User: The target is a glutaredoxin family protein from Gammaproteobacteria. Its site spans the N-terminal tail, neighboring strands and loops, and an adjacent helix. The binder is an antibody Fv.

Target sequence: MTRRVAKLYVTDDCSLCDIALDMLIRSKVMSGVVLTTVDVALDDDLFTTYGDLIPVLAYAGNTMNWPFTMTDIESFIAQSEKRS

Starting design: VH: DVQLQESGPSLVKPSQTLSLTCSVTGDSDRRDYWSWIRKFPGNRLEYMGYVDYFLEISYNPSLKSRISITRDTSKNQYYLDLNSVTTEDTATYYCANGQVVYWGQGTLVTVSA VL: DIVLTQSPATLSVTPGNSVSLSCRASQSISRQLHWYQQKSHESPRLLIKYTSFSFSGIPSRFRGRGRGTRFRLSINSVETEDFGMYFCQQITFDNTTFGGGTKLEIK

Modelled complex:
Amino acid sequence: MTRRVAKLYVTDDCSLCDIALDMLIRSKVMSGVVLTTVDVALDDDLFTTYGDLIPVLAYAGNTMNWPFTMTDIESFIAQSEKRS
Amino acid sequence: DVQLQESGPSLVKPSQTLSLTCSVTGDSDRRDYWSWIRKFPGNRLEYMGYVDYFLEISYNPSLKSRISITRDTSKNQYYLDLNSVTTEDTATYYCANGQVVYWGQGTLVTVSA
Amino acid sequence: DIVLTQSPATLSVTPGNSVSLSCRASQSISRQLHWYQQKSHESPRLLIKYTSFSFSGIPSRFRGRGRGTRFRLSINSVETEDFGMYFCQQITFDNTTFGGGTKLEIK
């Protein structure tokens, strides 16, 4: 069984990343989910994959790119849990 | 919103097993992680480990051979067993949710002959 | 293992003045730095999550900032109820560690 762990791909000095993180912190669907921020600037592969897309939310093998709303977060988590 | 309460003995003899219970009430997410943390004299905090919704565990390597964390979801209770205690295990023990947002009130356990 | 080093160990302040508490990580932890307050004979309480996000009900005089390996908790206009221990914490996927704490005491 996979633990409920989410990653938010970010960089330092990213105002959109701060907005996304605030939304995730406030979301009730994230209760019991371990949210980890990952600085893509520290890994060449991550920077190539996500650098122009950040902030990117990853959960259960799926990703969701910015922009997203609170409703999008809820749907993304729920759908990702169905497929796992 | 969530309330946690530790219970168990306050005095344990060396070489015995320390057993504590965490009771959770209020609006808790049943899919959360549940952690044990202890605070030593001198104010050092140590994360001991957790048990998650899938009954998977993670233990602090320094405690791995002596620690057991379990849960009873029907009672919404979580348990800590720490084997073979010494006076160095004297501490205040807290339970907390997995992201360490909600803490119990803590229970002081003294290990003394 | 990620080591969190808090400084100073003890900080004496007159109520009404402002202070800044330091937490340094042994390697970059992005924004994954949290702050707790623990008063005598009380449980720790969460003040700040993810460097700068205040937990519900926390007075606005508490502010977190930082990036990478260097983080600070500021307390503007310290009140008498603010005295106690302050801990930083990091939570990674399978690792959780605390700093050694800073004691905030009356000057």

How does the antibody sit?

Expert: All structures here are modeled, so every effect on binding is a prediction rather than a measurement. Numbering runs sequentially along each chain, without an antibody scheme, and residues lacking a chain label are the target's.

The heavy chain meets Arg3, Arg4 and the stretch from Ser31 to Val34. The light chain lies along the strand from Leu35 to Thr37 and over a helix carrying Asp18, Leu21, Asp22 and Ile25. Each mutant is compared with the incumbent, the best design so far.

User: What does light-chain Phe93 to Tyr do?

Expert: It is predicted to bind about equally well. Either ring rests against Val5, and the hydroxyl adds no evident interaction. The starting design stays.

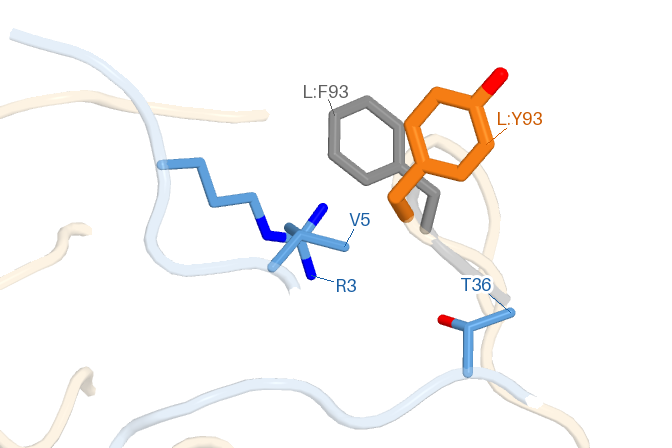
Light-chain Phe93 to Tyr near Arg3, Val5 and Thr36, with the old side chain gray, the new one orange and target residues blue. Each close-up shows one of several predicted models, with close polar atoms joined by dashes; a bond that most other predictions lack is treated as absent in the text.

User: And heavy-chain Tyr33 to His, heavy-chain Phe54 to Ser and light-chain Ser30 to Thr?

Expert: This mutant underperforms in silico and is dropped. Originally the tyrosine lies against Arg3 and Val34, light-chain Ser30 hydrogen-bonds to Thr37, and the phenylalanine has no consistent partner. The mutant's placement is too uncertain for contacts to explain the result.

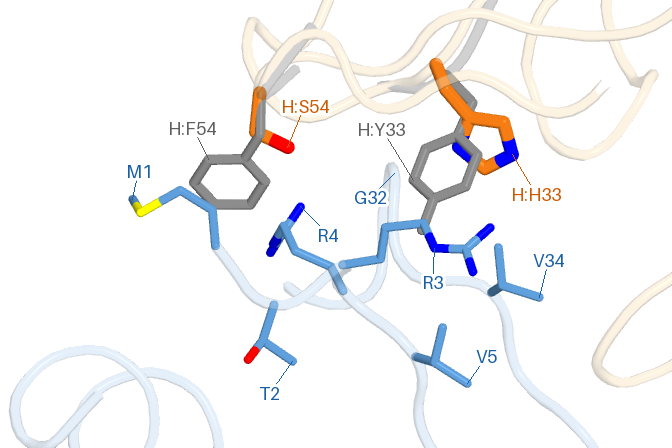
Heavy-chain Tyr33 to His and Phe54 to Ser, overlaid on the incumbent's pose near Arg3, Arg4 and Val34.

User: What about light-chain Gln32 to Asn?

Expert: It is predicted to bind far better and becomes the incumbent. Asparagine keeps the contact with Thr36 and the hydrogen bond to Thr37's backbone, while gaining a bond to Thr37's side chain. The shorter amide probably fits this strand more closely.

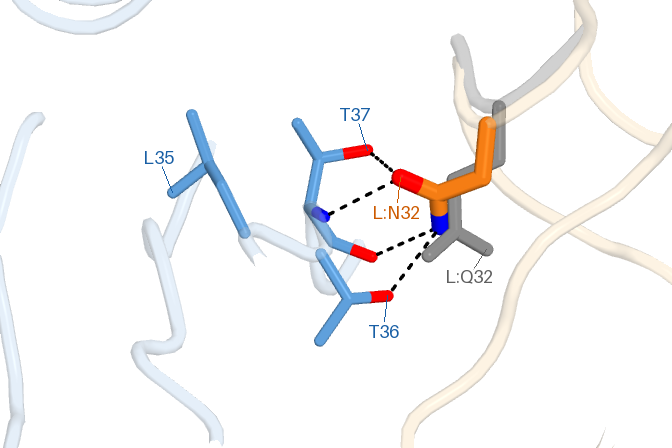
Light-chain Gln32 to Asn beside Leu35, Thr36 and Thr37.

User: Suppose heavy-chain Phe54 to Asp joins light-chain Arg31 to Asp and Phe53 to Ala?

Expert: The mutant underperforms badly in silico and is discarded. Heavy-chain position 54 loses the contact it now has with Arg4. Light-chain Arg31's bonds to Asp18, Thr11 and Thr37 disappear, and alanine leaves the helix largely uncovered. Acid near Asp18 and lost hydrophobic burial could both contribute.

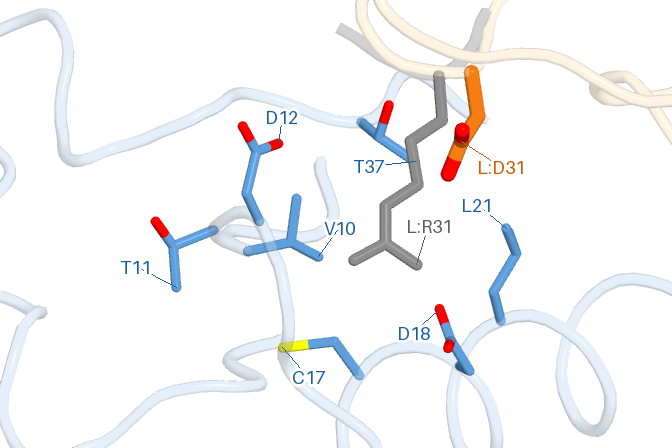
Light-chain Arg31 to Asp near Thr11, Asp12, Asp18 and Thr37.

User: How about heavy-chain Val101 to Asp with light-chain Ser52 to Lys and Thr92 to Ser?

Expert: Together they outperform the incumbent in silico, and all are kept. Lysine forms a salt bridge with Asp18 where serine had no regular partner. Heavy-chain position 101 stays off the target, and light-chain position 92 still grazes Thr36. The charge pair is the likeliest explanation, though it is not tested alone.

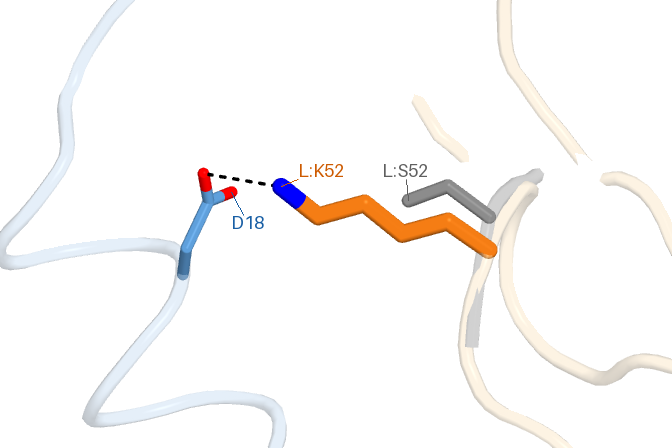
Light-chain Ser52 to Lys beside Asp18.

User: And heavy-chain Glu56 to Gln?

Expert: Predicted binding is essentially unchanged, so the incumbent stands. Glutamine stays against Arg3 but leaves Thr2, suggesting the negative charge contributes little.

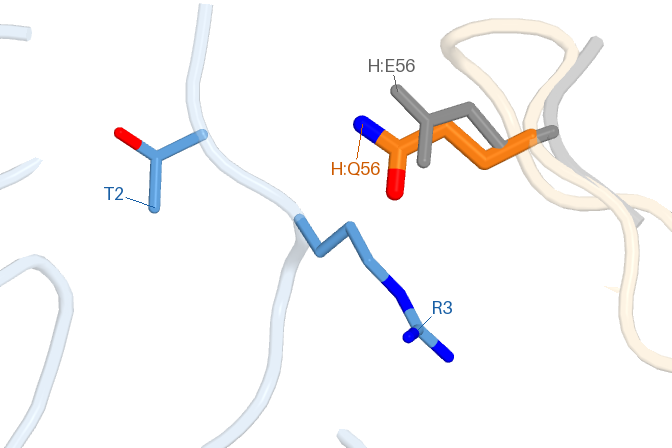
Heavy-chain Glu56 to Gln near Thr2 and Arg3.

User: What about heavy-chain Glu56 to Asn with light-chain Phe93 to Glu?

Expert: This pair is predicted to bind better, and both replacements carry forward. Asparagine keeps the Arg3 contact and hydrogen-bonds to Thr2's backbone. The new glutamate retains Val5 but loses the ring's contact with Arg3. The backbone bond may help, as may an acid near the basic tail.

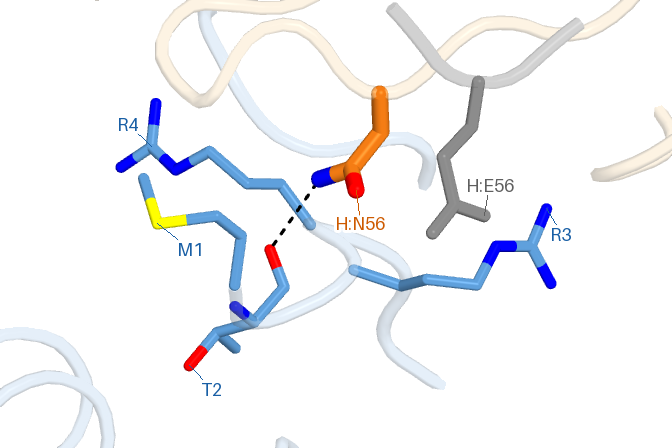
Heavy-chain Glu56 to Asn near Met1, Thr2, Arg3 and Arg4.

User: What follows from light-chain Asn32 to Ile and Tyr50 to Thr?

Expert: The mutant is predicted to bind far worse and is set aside. Isoleucine touches Leu35 and Thr36, but its side chain cannot hydrogen-bond to Thr37. Threonine keeps Leu21 while losing Ile25 and the tyrosine's bond to Leu35's backbone. Both replacements remove polar anchors on the strand, so either could be responsible.

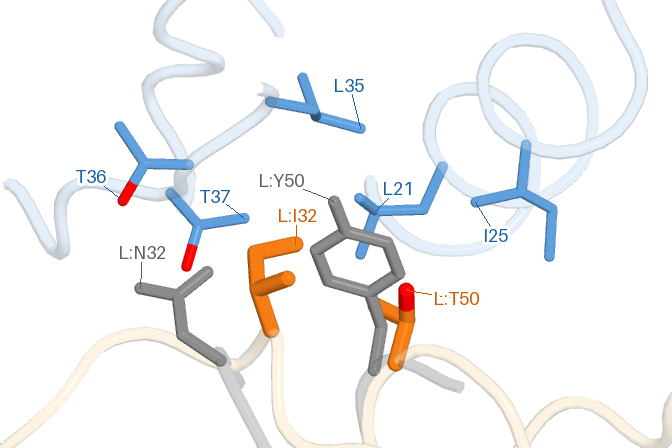
Light-chain Asn32 to Ile and Tyr50 to Thr near Leu21, Ile25, Leu35 and Thr37.

User: And heavy-chain Arg31 to Val, heavy-chain Asn56 to Lys and light-chain Ile91 to Thr?

Expert: They perform comparably in silico and are not adopted. The backbone at heavy-chain position 31 switches its bonding from Arg4 to Ser31 and Gly32. Lysine bonds to Met1's backbone instead of Thr2's, and light-chain position 91 remains marginal. The exchanges appear to balance.

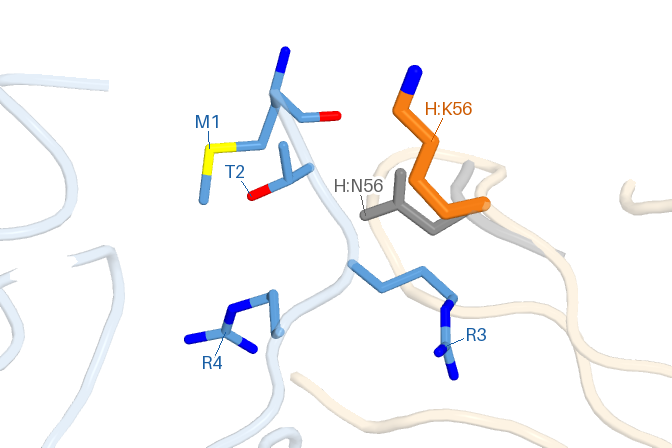
Heavy-chain Asn56 to Lys near Met1, Thr2 and Arg3.

User: What about heavy-chain Asp32 to Leu, Tyr33 to His and Gln99 to His?

Expert: No clear change in binding is predicted, and the incumbent remains. Leucine settles against Ser31, which aspartate only brushed. Heavy-chain His33 keeps Gly32 and Val34 but loses Val33, while heavy-chain His99 bonds to Val33's backbone in place of Met30's. This stretch seems to accept varied partners.

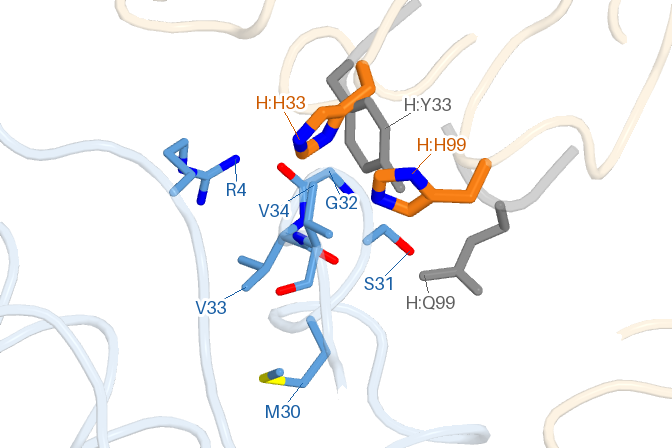
Heavy-chain Gln99 to His and Tyr33 to His along Met30 to Val34.

User: And heavy-chain Tyr33 to Leu with light-chain Phe53 to Ile and Asp94 to Glu?

Expert: The result is a tie in silico, so nothing is kept. Leucine retains only Gly32, but isoleucine covers the same helix residues as phenylalanine, and glutamate preserves the salt bridge with Arg3. Hydrophobic bulk may be enough over that helix.

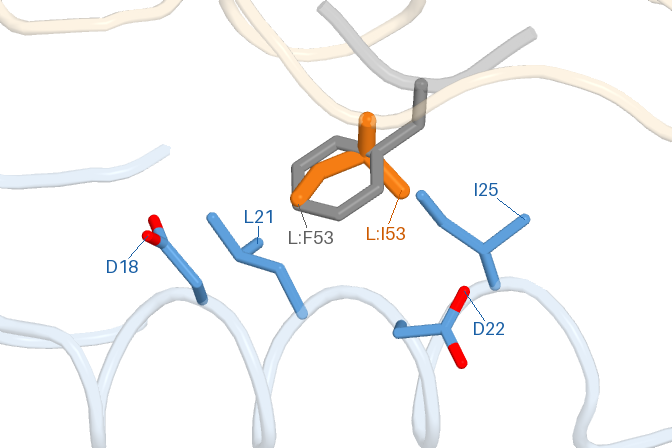
Light-chain Phe53 to Ile against Asp18, Leu21, Asp22 and Ile25.

User: What does heavy-chain Asp52 to Ser do?

Expert: It is predicted to bind worse and is dropped. Aspartate lies against Arg4, whereas serine finds no lasting partner, perhaps because it is too short. Nearby heavy-chain contacts with Arg3, Val34 and Glu81 also disappear.

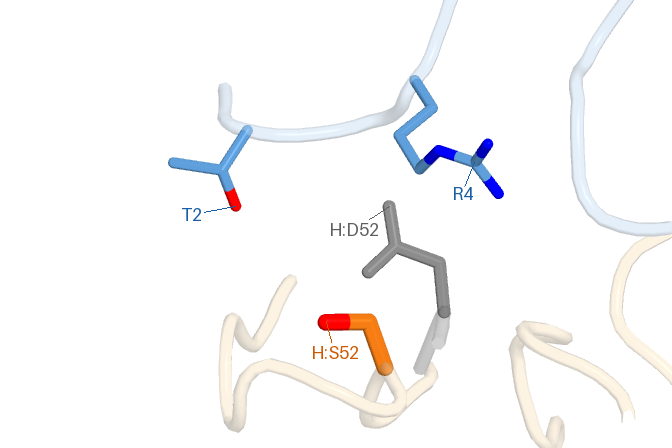
Heavy-chain Asp52 to Ser near Thr2 and Arg4.

User: How do heavy-chain Arg31 to Asp and light-chain Arg31 to Lys fare?

Expert: They match the incumbent in silico without displacing it. Both positions keep bonds made through their own backbones, to Arg4 and Thr37 respectively. Lysine loses the links to Thr11 and Asp18, but light-chain Lys52 still engages Asp18 and may cushion that loss.

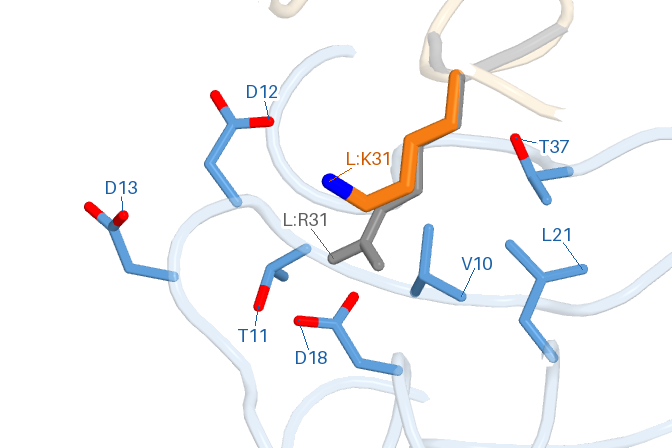
Light-chain Arg31 to Lys near Thr11, Asp18 and Thr37.

User: And heavy-chain Asp32 to Ser, heavy-chain Phe54 to Asn and light-chain Ser30 to Thr?

Expert: Predicted binding stays level, as does the choice of incumbent. Heavy-chain position 32 remains peripheral. Asparagine keeps Arg4 and trades contact with Met1 and Glu81 for a bond to Thr2's backbone. Threonine reaches Val38 and bonds to Asp39's backbone instead of Thr37. Gains plausibly offset losses.

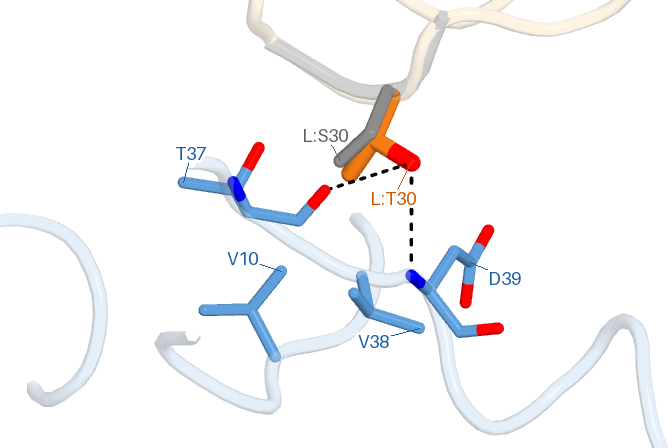
Light-chain Ser30 to Thr beside Thr37, Val38 and Asp39.

User: What about heavy-chain Asp32 to Glu, heavy-chain Tyr50 to Phe and light-chain Ser92 to Arg?

Expert: This mutant underperforms in silico and is not retained. Glutamate gains hydrogen bonds to Ser31 and Gly32, while the ring shifts from Val34 to Arg3. The new arginine skims Arg3, and light-chain Asp94 loses its salt bridge there. Charge repulsion is a possible cause, but no replacement is isolated.

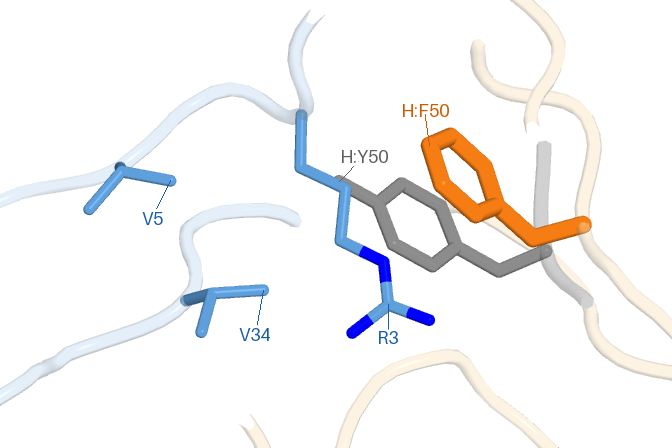
Heavy-chain Tyr50 to Phe near Arg3, Val5 and Val34.

User: And heavy-chain Phe54 to Tyr with light-chain Tyr50 to Gly?

Expert: Far worse binding is predicted, so the incumbent holds. The new tyrosine keeps Met1 and Arg4 but loses Thr2 and Glu81. Glycine gives up the Leu35 bond and most contact with Leu21 and Ile25. Both mutants lacking light-chain Tyr50 fall sharply, which implicates it, although each carries another replacement.

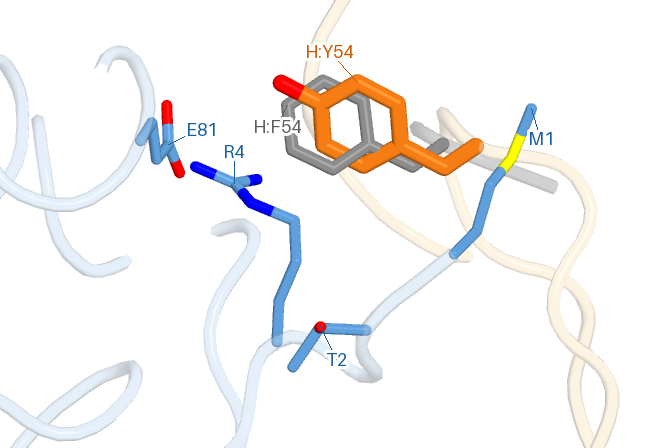
Heavy-chain Phe54 to Tyr near Met1, Thr2, Arg4 and Glu81.

User: What about heavy-chain Asp52 to Gln?

Expert: It is predicted to bind about as well and is not adopted. Glutamine stays against Arg4 and bonds to the backbones of Arg4 and Gly32, while heavy-chain Phe54 loses Arg4 and Glu81. Given the serine result, reach seems to matter more than charge here.

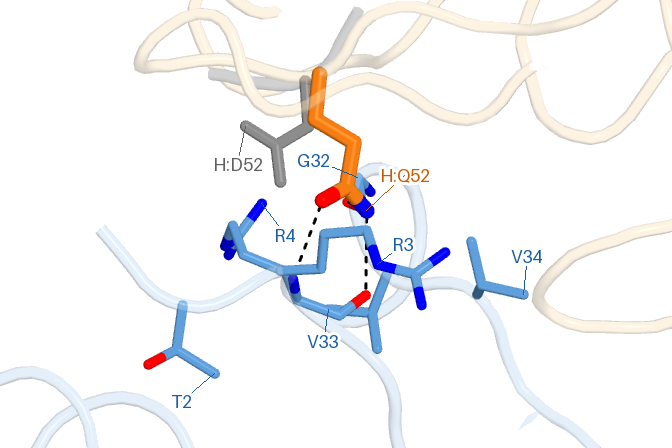
Heavy-chain Asp52 to Gln near Arg4, Gly32 and Val34.

User: Which design comes out best?

Expert: The one carrying heavy-chain Glu56 to Asn and Val101 to Asp, plus light-chain Gln32 to Asn, Ser52 to Lys, Thr92 to Ser and Phe93 to Glu. It is predicted to bind far better than the start, with a confidently modeled interface.

Final design: VH: DVQLQESGPSLVKPSQTLSLTCSVTGDSDRRDYWSWIRKFPGNRLEYMGYVDYFLNISYNPSLKSRISITRDTSKNQYYLDLNSVTTEDTATYYCANGQVDYWGQGTLVTVSA VL: DIVLTQSPATLSVTPGNSVSLSCRASQSISRNLHWYQQKSHESPRLLIKYTKFSFSGIPSRFRGRGRGTRFRLSINSVETEDFGMYFCQQISEDNTTFGGGTKLEIK

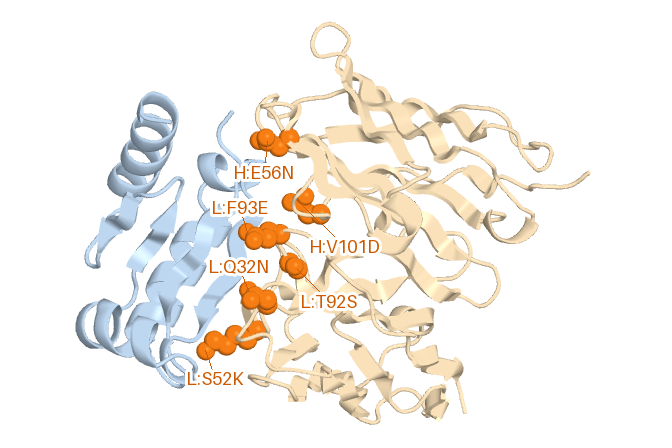
The final complex, with the target pale blue, the binder pale orange and side chains differing from the start as orange spheres.

User: What does this target want from a binder?

Expert: The predictions most clearly favor a short amide at light-chain position 32, hydrogen-bonding to Thr37. With less direct evidence, they favor light-chain Tyr50 spanning Leu21, Ile25 and Leu35's backbone, a bulky hydrophobe at light-chain position 53, and positive side chains at light-chain positions 31 and 52 near Asp18.

At the basic tail, they favor a polar side chain long enough to reach Arg4 from heavy-chain position 52, a backbone hydrogen-bond partner at heavy-chain position 56, and an acid facing Arg3 at light-chain position 94. Heavy-chain positions 31 to 33 look more forgiving.

They argue against shrinking heavy-chain position 52 to serine and, from combined replacements, against stripping the helix of its hydrophobic cover, losing the strand's hydrogen bonds, or placing like charges beside Asp18 or Arg3.